# Fitting a nanobody to a proline-rich surface

Prolines, leucines and small residues give a binder little polar side-chain chemistry to pair with. On a site rich in them, most of the grip has to come from matching nonpolar shapes and finding exposed backbone groups. That is the problem posed by this target, a DNA primase/polymerase bifunctional N-terminal domain-containing protein from Streptomyces, whose sequence here may cover just one domain.

Target sequence: MLPAAQLASRPLNVKVGADFDIVVLPEEQARKAVDALAHCRPHPIGAAMARRSEWVLFLPPGSGLGAQWPTPARHFDSGTLQVPPLLTVCEEPRWVRLGNTVHGGRAYTAPLVLHPLLPLLG

Starting nanobody (VHH): QVQLVESGGGLVQAGGSLRLSCAASGSTFSSYIMGWYRQAPGKQRDFLAVITTDGGTYYADSVKGRFTISRDNAKNTAYLQMNSLKVEDTAVYYCAADRGLYNGAPYWGQGTQVTVSS

Predicted complex (target, then binder):
């Protein structure tokens, strides 16, 4: 589970497609998506980590929708991802959204909101 | 444990209209994000429309102005009104639901066939 990896004392390799899928997209597009949805309750964008100029968004497993994901975003349902601890001193990768379950937010991004939004962001 | 059942599909001439319904089971329908996708044989699913819990709507460019998504929370039903239908709209139409605060995969209906004849 993604929350267990966030609470670990060291980076963990986690399997993509088991407990979550991911969408990787440029940081600029990810920030536009967060801003465009700022008034939604709960915020439809959940946990995200940044590396280089991209964000990795965590989505429920099976979130490919059987659909094409609009470039430059890419959906993945397999592979391995290194996930940093919540309290990391490293700048890459780093958490940029925690999927804050403490405040009743979404842990994972809503694919039915993200997928339609991406073409509208440029 | 949401079940979605689409209805209203069928055969229609180009230029015609159809209204699709998606009936949802469950007591929390008002908290669902509802969407419509379609899939022609041999293709991936295409996004058509989504309606959020607060009633915001978003459409694919290919259907904007012709299709309208709506919801009736009292009837636990989402709708897709399809006007000015074209032969290229022929597909199986699927509704989908995201339960909002619950972080599981989207639910999908079994689909309803829409066939547009020239």
């Amino acid at each position: 589970m993604l929350p267990a990896a966030q609470l670990a004392s060291r980076p963990l390799n986690v399997k993509v497609g088991a407990d979550f899928d991911i969408v990787v997209l440029p940081e600029e597009q990810a920030r536009k998506a967060v801003d465009a949805l700022a008034h939604c309750r709960p915020h439809p964008i959940g946990a995200a980590m940044a590396r280089r100029s991209e964000w990795v968004l965590f989505l429920p497993p099976g979130s490919g929708l059987g659909a094409q994901w609009p470039t430059p975003a890419r959906h993945f349902d397999s592979g391995t991802l290194q996930v940093p601890p919540l309290l990391t001193v490293c700048e890459e990768p780093r958490w940029v959204r925690l999927g804050n379950t403490v405040h009743g937010g979404r842990a994972y991004t809503a694919p039915l909101v993200l997928h339609p939004l991406l073409p509208l962001l440029g | 444990q949401v079940q979605l059942v689409e209805s209203g599909g069928g055969l229609v001439q180009a230029g015609g209209s159809l209204r699709l319904s998606c009936a949802a089971s469950g007591s929390t329908f008002s908290s669902y994000i509802m969407g419509w996708y379609r899939q022609a044989p041999g293709k991936q699913r295409d996004f058509l429309a989504v309606i959020t819990t607060d009633g915001g709507t978003y459409y694919a460019d290919s259907v904007k102005g012709r299709f309208t998504i709506s919801r009736d929370n009292a009837k636990n039903t989402a709708y897709l009104q399809m006007n000015s239908l074209k032969v290229e709209d022929t597909a199986v139409y699927y509704c989908a639901a995201d339960r909002g605060l619950y972080n599981g995969a989207p639910y999908w209906g079994q689909g309803t066939q829409v066939t547009v004849s020239s």

All structures and binding outcomes here come from computational prediction, and none has been measured in an experiment. Residues are numbered sequentially along each chain, with no antibody numbering scheme.

At the start, the nanobody's framework lies against the target's L65 to Q68 loop and the helical residues H115 and P116. CDR3 reaches target P42, R106, Y108, P111 and L112. Each design is built on the best so far, the incumbent, and compared with it.

## 1. Y58S + N103H

This pair scores far below the starting nanobody. In the incumbent, CDR2's Y58 just grazes target L120, while CDR3's N103 rests against target Y108. With a small serine at the former position and a bulkier histidine at the latter, the complex cannot be modelled reliably. Either substitution could be responsible.

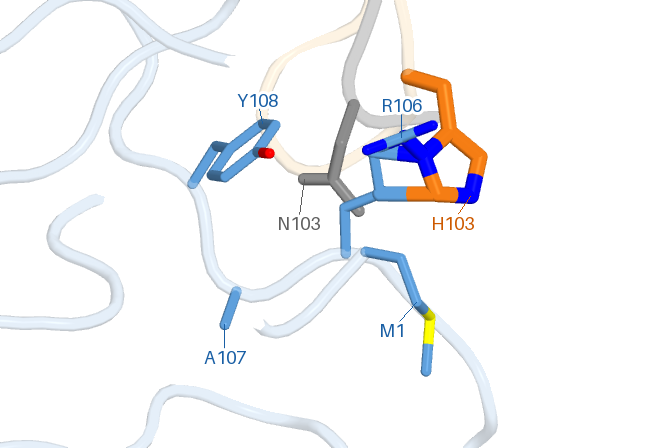
N103H near target R106, A107 and Y108, with the old side chain in gray, the new one in orange and target residues in blue. These views use one predicted model apiece and draw its polar contacts as dashes; the discussion ignores those that don't recur across predictions.

## 2. A105M

A105M is predicted to weaken binding sharply. The CDR3 alanine only brushes target P60 and P61, and the methionine variant has no dependable placement on the target. One reading is that there is too little room for a long side chain beside those rigid prolines.

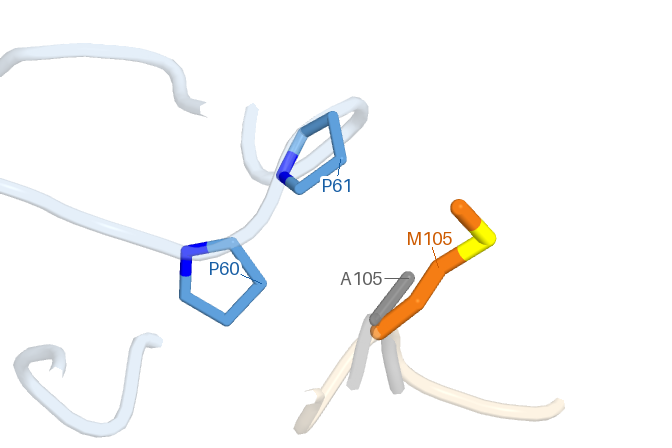
A105M beside target P60 and P61.

## 3. G100Y

With G100Y in CDR3, predicted binding is stronger. Glycine offers only a backbone hydrogen bond to target R106. Tyrosine keeps it, settles against target P42 and P44, and hydrogen bonds to the backbone of P42. Binder N103 also gains packing and a hydrogen bond at target A107.

Aromatic faces pair well with proline rings, so covering this patch is a plausible source of the gain. This design becomes the incumbent.

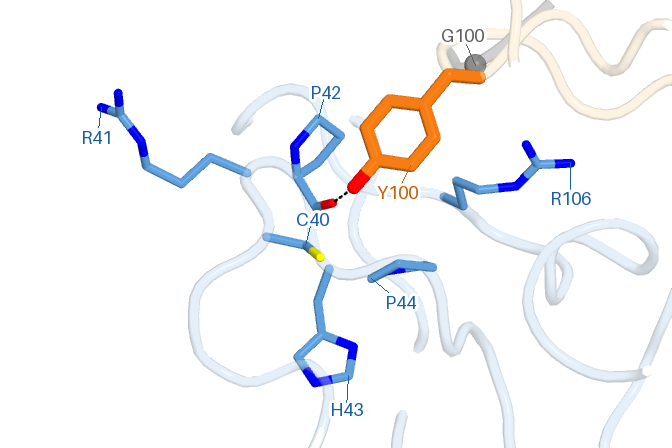
G100Y with target R41, P42, H43, P44 and R106.

## 4. N103W

N103W scores far below the incumbent. The asparagine nestles against target A107 and Y108 and hydrogen bonds to the backbone of both. Tryptophan leaves the model without a trustworthy complex, probably because its large ring cannot take the place of a compact amide so close to the target's main chain.

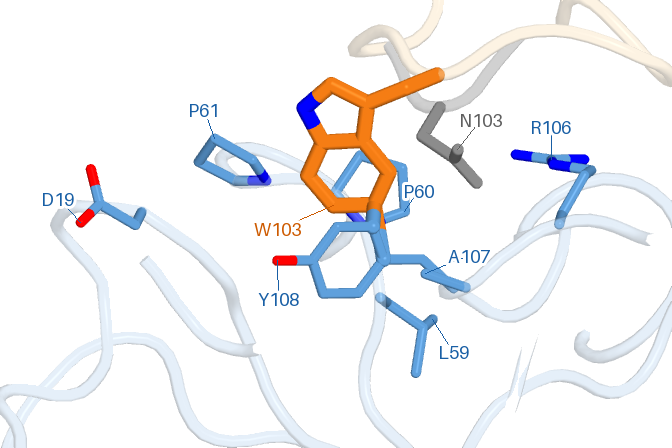
N103W among target P60, P61, R106, A107 and Y108.

## 5. L101I

Predicted binding is about the same with L101I. Both isomers give CDR3 a nonpolar contact with target P42. Nearby, binder Y100 shifts its hydrogen bond from the backbone of target P42 to that of R41 and picks up target A110, while binder N103 lets go of target A107. These changes may simply offset one another, and leucine stays.

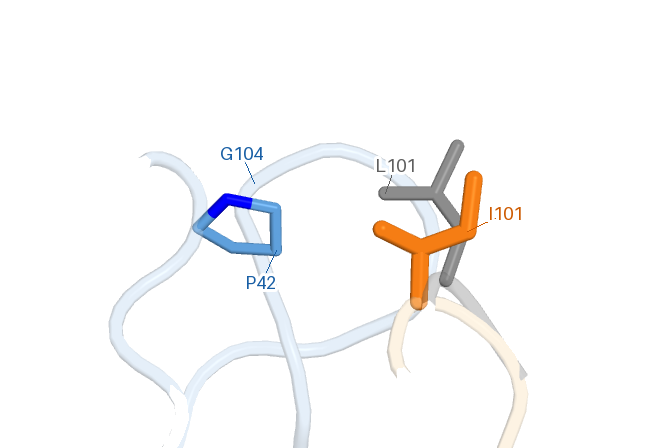
L101I next to target P42 and G104.

## 6. A96I + P106W

Together, these CDR3 substitutions make predicted binding much weaker. Binder A96 sits against target L112, and binder P106 against target P111 and L112. Enlarging both yields no credible bound arrangement. Crowding around that leucine is a reasonable guess, though the two effects cannot be separated.

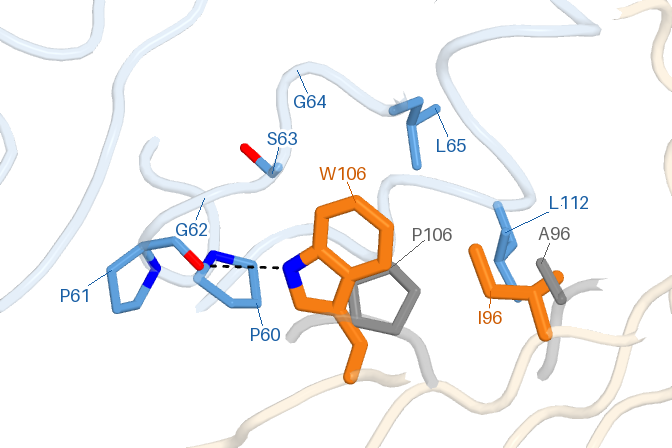
A96I + P106W near target P60, P61, L65 and L112.

## 7. Y58I

Y58I is predicted to strengthen binding. Where tyrosine only skims target L120, isoleucine makes solid contact with both L120 and P116. A branched aliphatic side chain seems to fit this nonpolar face of the helix better than a flat ring does. The new incumbent carries G100Y + Y58I.

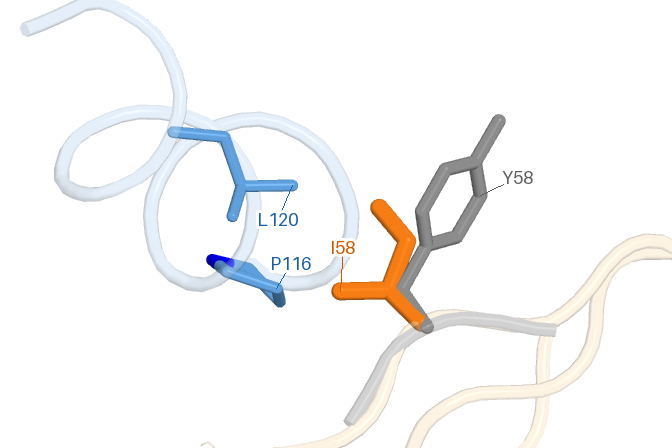
Y58I against target P116 and L120.

## 8. Y102R

This CDR3 substitution scores level with the incumbent. Position 102 hydrogen bonds to target R106 through its own backbone, which arginine does just as tyrosine does. Neither side chain engages the target, which likely explains why such different chemistry matters so little. Tyrosine remains.

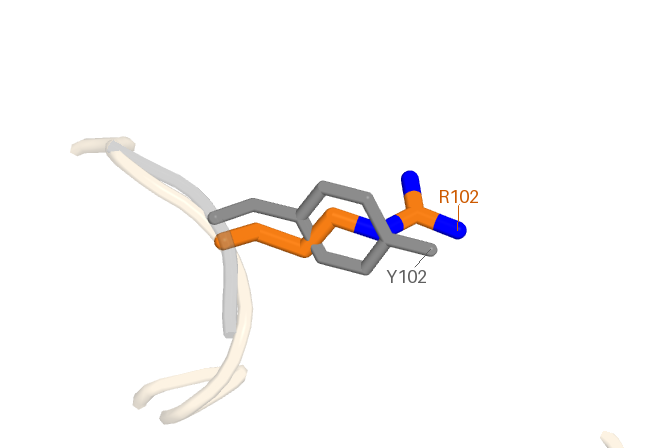
Y102R, with no target residue close enough to be drawn.

## 9. N103D

N103D leaves predicted binding essentially unchanged. Asparagine hydrogen bonds to the backbones of target A107 and Y108. Aspartate retains the bond to Y108, loses the one to A107, and lies against both residues. Its tolerance, set beside the tryptophan result, suggests that compact polar shape matters more here than charge. The incumbent keeps N103.

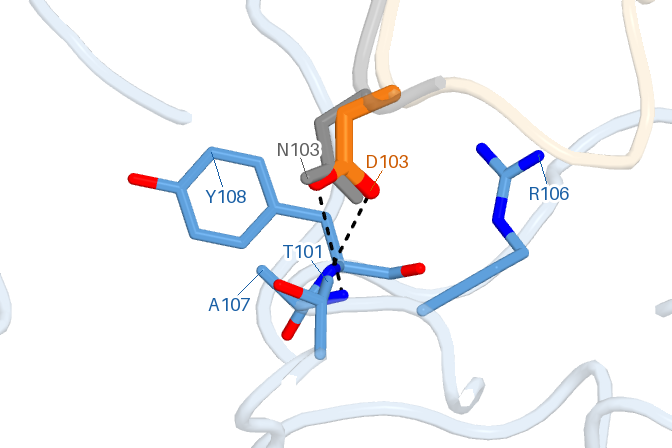
N103D beside target R106, A107 and Y108.

## 10. R99S

R99S has little effect on predicted binding. This CDR3 arginine makes only glancing contact with target R106, and serine has no persistent partner at all. The long, charged side chain apparently contributes little to the interface, but shortening it brings no benefit, so R99 stays.

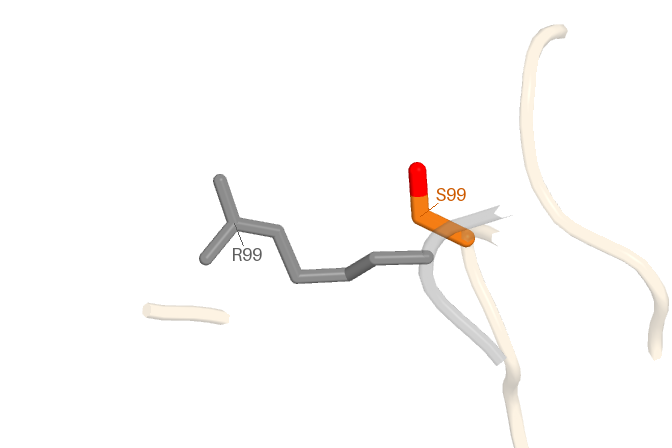
R99S, shown without target residues because none lies near enough.

## 11. D98E + G104R

This CDR3 pair scores above the incumbent. Binder D98 forms a salt bridge with target R106 and touches target L112. The longer glutamate gives up the salt bridge, lies along target A110, P111 and L112, and hydrogen bonds to the backbone of L112. Position 104 just grazes target P60, whether it is glycine or arginine.

The rest of the loop adjusts. Binder Y100 gains contact with target A110, and binder L101 with target V102. The backbones of binder Y100 and Y102 release target R106, while binder N103 moves a hydrogen bond from the backbone of target A107 to that of R106.

Glutamate may suit the start of this helix, where exposed backbone NH groups welcome a carboxylate. Neither substitution is tested alone, however, so the credit belongs to the pair. Both join the incumbent.

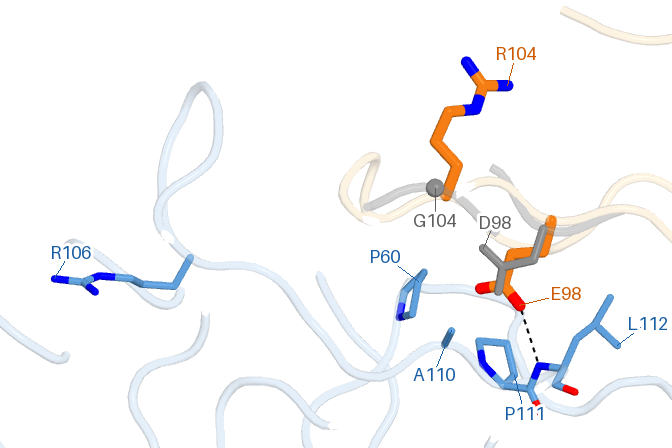
D98E + G104R with target P60, R106, A110, P111 and L112.

## 12. P106G

Predicted binding is weaker with P106G. The binder's proline fits against target L65, P111 and L112, and glycine holds on to none of them. Binder I33 gains contact with target L112, but binder R45 loses its hydrogen bond to the backbone of target L65. Binder Y100 and L101 also slip off target A110 and V102, respectively. The proline probably both fills a nonpolar hollow and steadies CDR3.

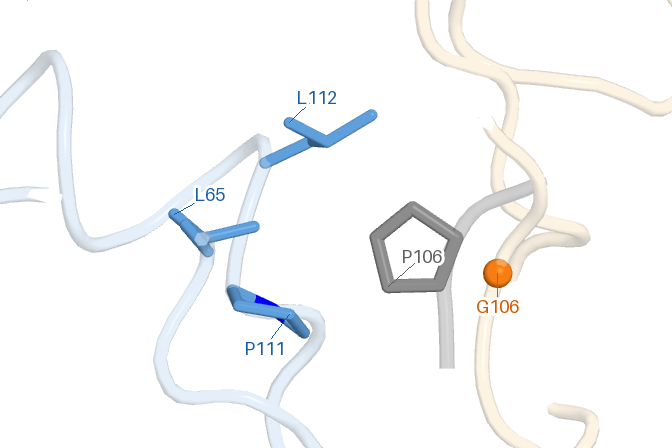
P106G facing target L65, P111 and L112.

## 13. E98P

E98P scores far below the incumbent, and its position on the target is uncertain. Proline has neither glutamate's reach along target A110 to L112 nor a side-chain group that can hydrogen bond to the backbone of L112. It may also force an unsuitable bend into CDR3.

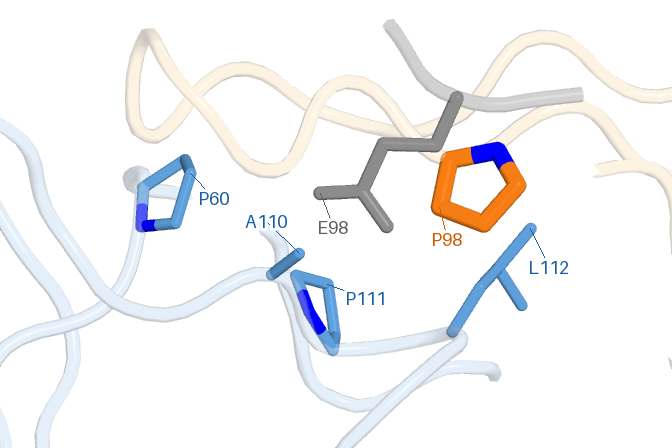
E98P laid onto the earlier design's pose, near target A110, P111 and L112.

## 14. Y100F

With Y100F, predicted binding holds steady. Phenylalanine covers target P42, P44 and A110 just as tyrosine does, and binder I33 gains contact with target L112. In this setting the hydroxyl appears dispensable, pointing to the ring as the useful part. Tyrosine is retained.

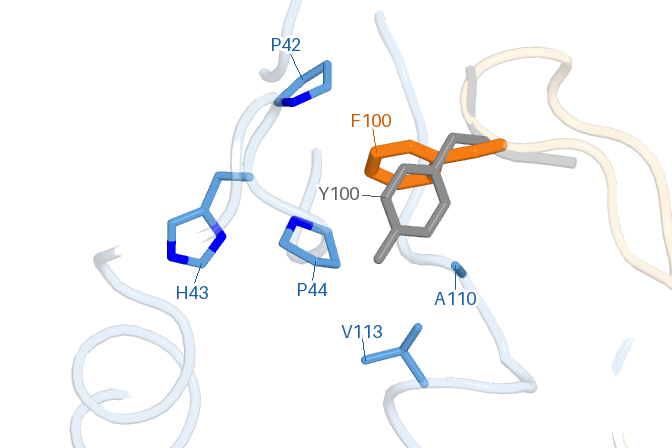
Y100F beside target P42, P44 and A110.

## 15. P106D

P106D is predicted to weaken binding greatly. The model finds no convincing complex once aspartate replaces the proline lodged against target L65, P111 and L112. Glycine merely vacates that space, whereas aspartate would put a charge among nonpolar side chains, which may explain the larger loss.

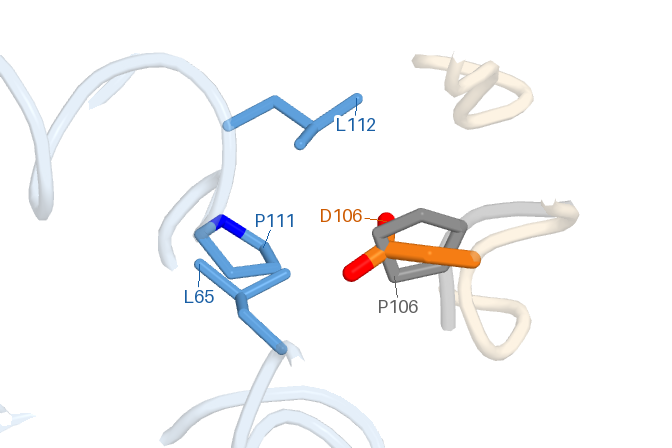
P106D near target L65, P111 and L112.

## 16. V50G + R104M

This combination scores far below the incumbent. CDR2's V50 rests against target P116, a contact that disappears with glycine. Methionine at binder position 104 stays as peripheral to target P60 as arginine is, while binder Y100 loses contact with target P42. Leaving P116 less covered is a plausible cause, but the methionine's share is unknown.

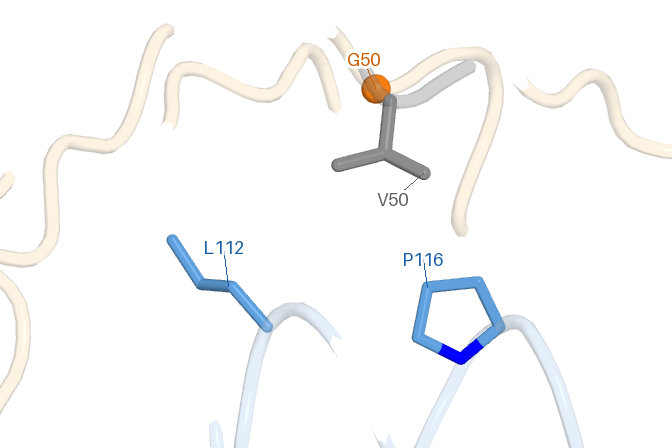
V50G near target L112 and P116.

## What this target wants from a binder

The best design carries Y58I + D98E + G100Y + G104R. It scores far above the starting nanobody, and its interface is modelled with confidence.

Final sequence: QVQLVESGGGLVQAGGSLRLSCAASGSTFSSYIMGWYRQAPGKQRDFLAVITTDGGTIYADSVKGRFTISRDNAKNTAYLQMNSLKVEDTAVYYCAAERYLYNRAPYWGQGTQVTVSS

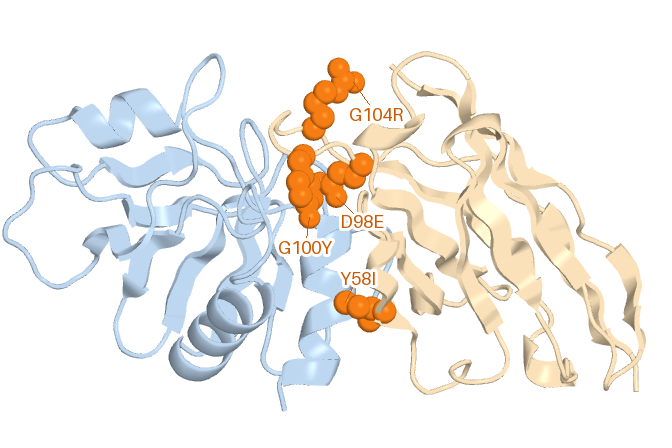
The final complex, with the target in pale blue, the binder in pale orange and side chains that differ from the start as orange spheres.

The predictions favor close nonpolar cover for the target's prolines and leucines. That means an aromatic ring at binder position 100 over target P42, P44 and A110, with leucine or isoleucine beside it at 101. It also means proline at binder position 106 against target L65, P111 and L112, and isoleucine at 58 against target P116 and L120, with V50 kept alongside.

For polar contacts, they favor side chains that reach the target's backbone: asparagine or aspartate at binder position 103, and glutamate at 98, whose benefit is seen only together with R104. Binder positions 99 and 102 tolerate the substitutions tried. Framework residues Y37, Q44, R45, F47 and W108 are never varied, but in the model they hold the target's L65 to Q68 loop and its helix.

The predictions argue against bulk at binder positions 103 and 105, proline at 98, and glycine or aspartate at 106. Enlarging A96 and shrinking Y58 or V50 also deserve caution, although each is tested only alongside another substitution.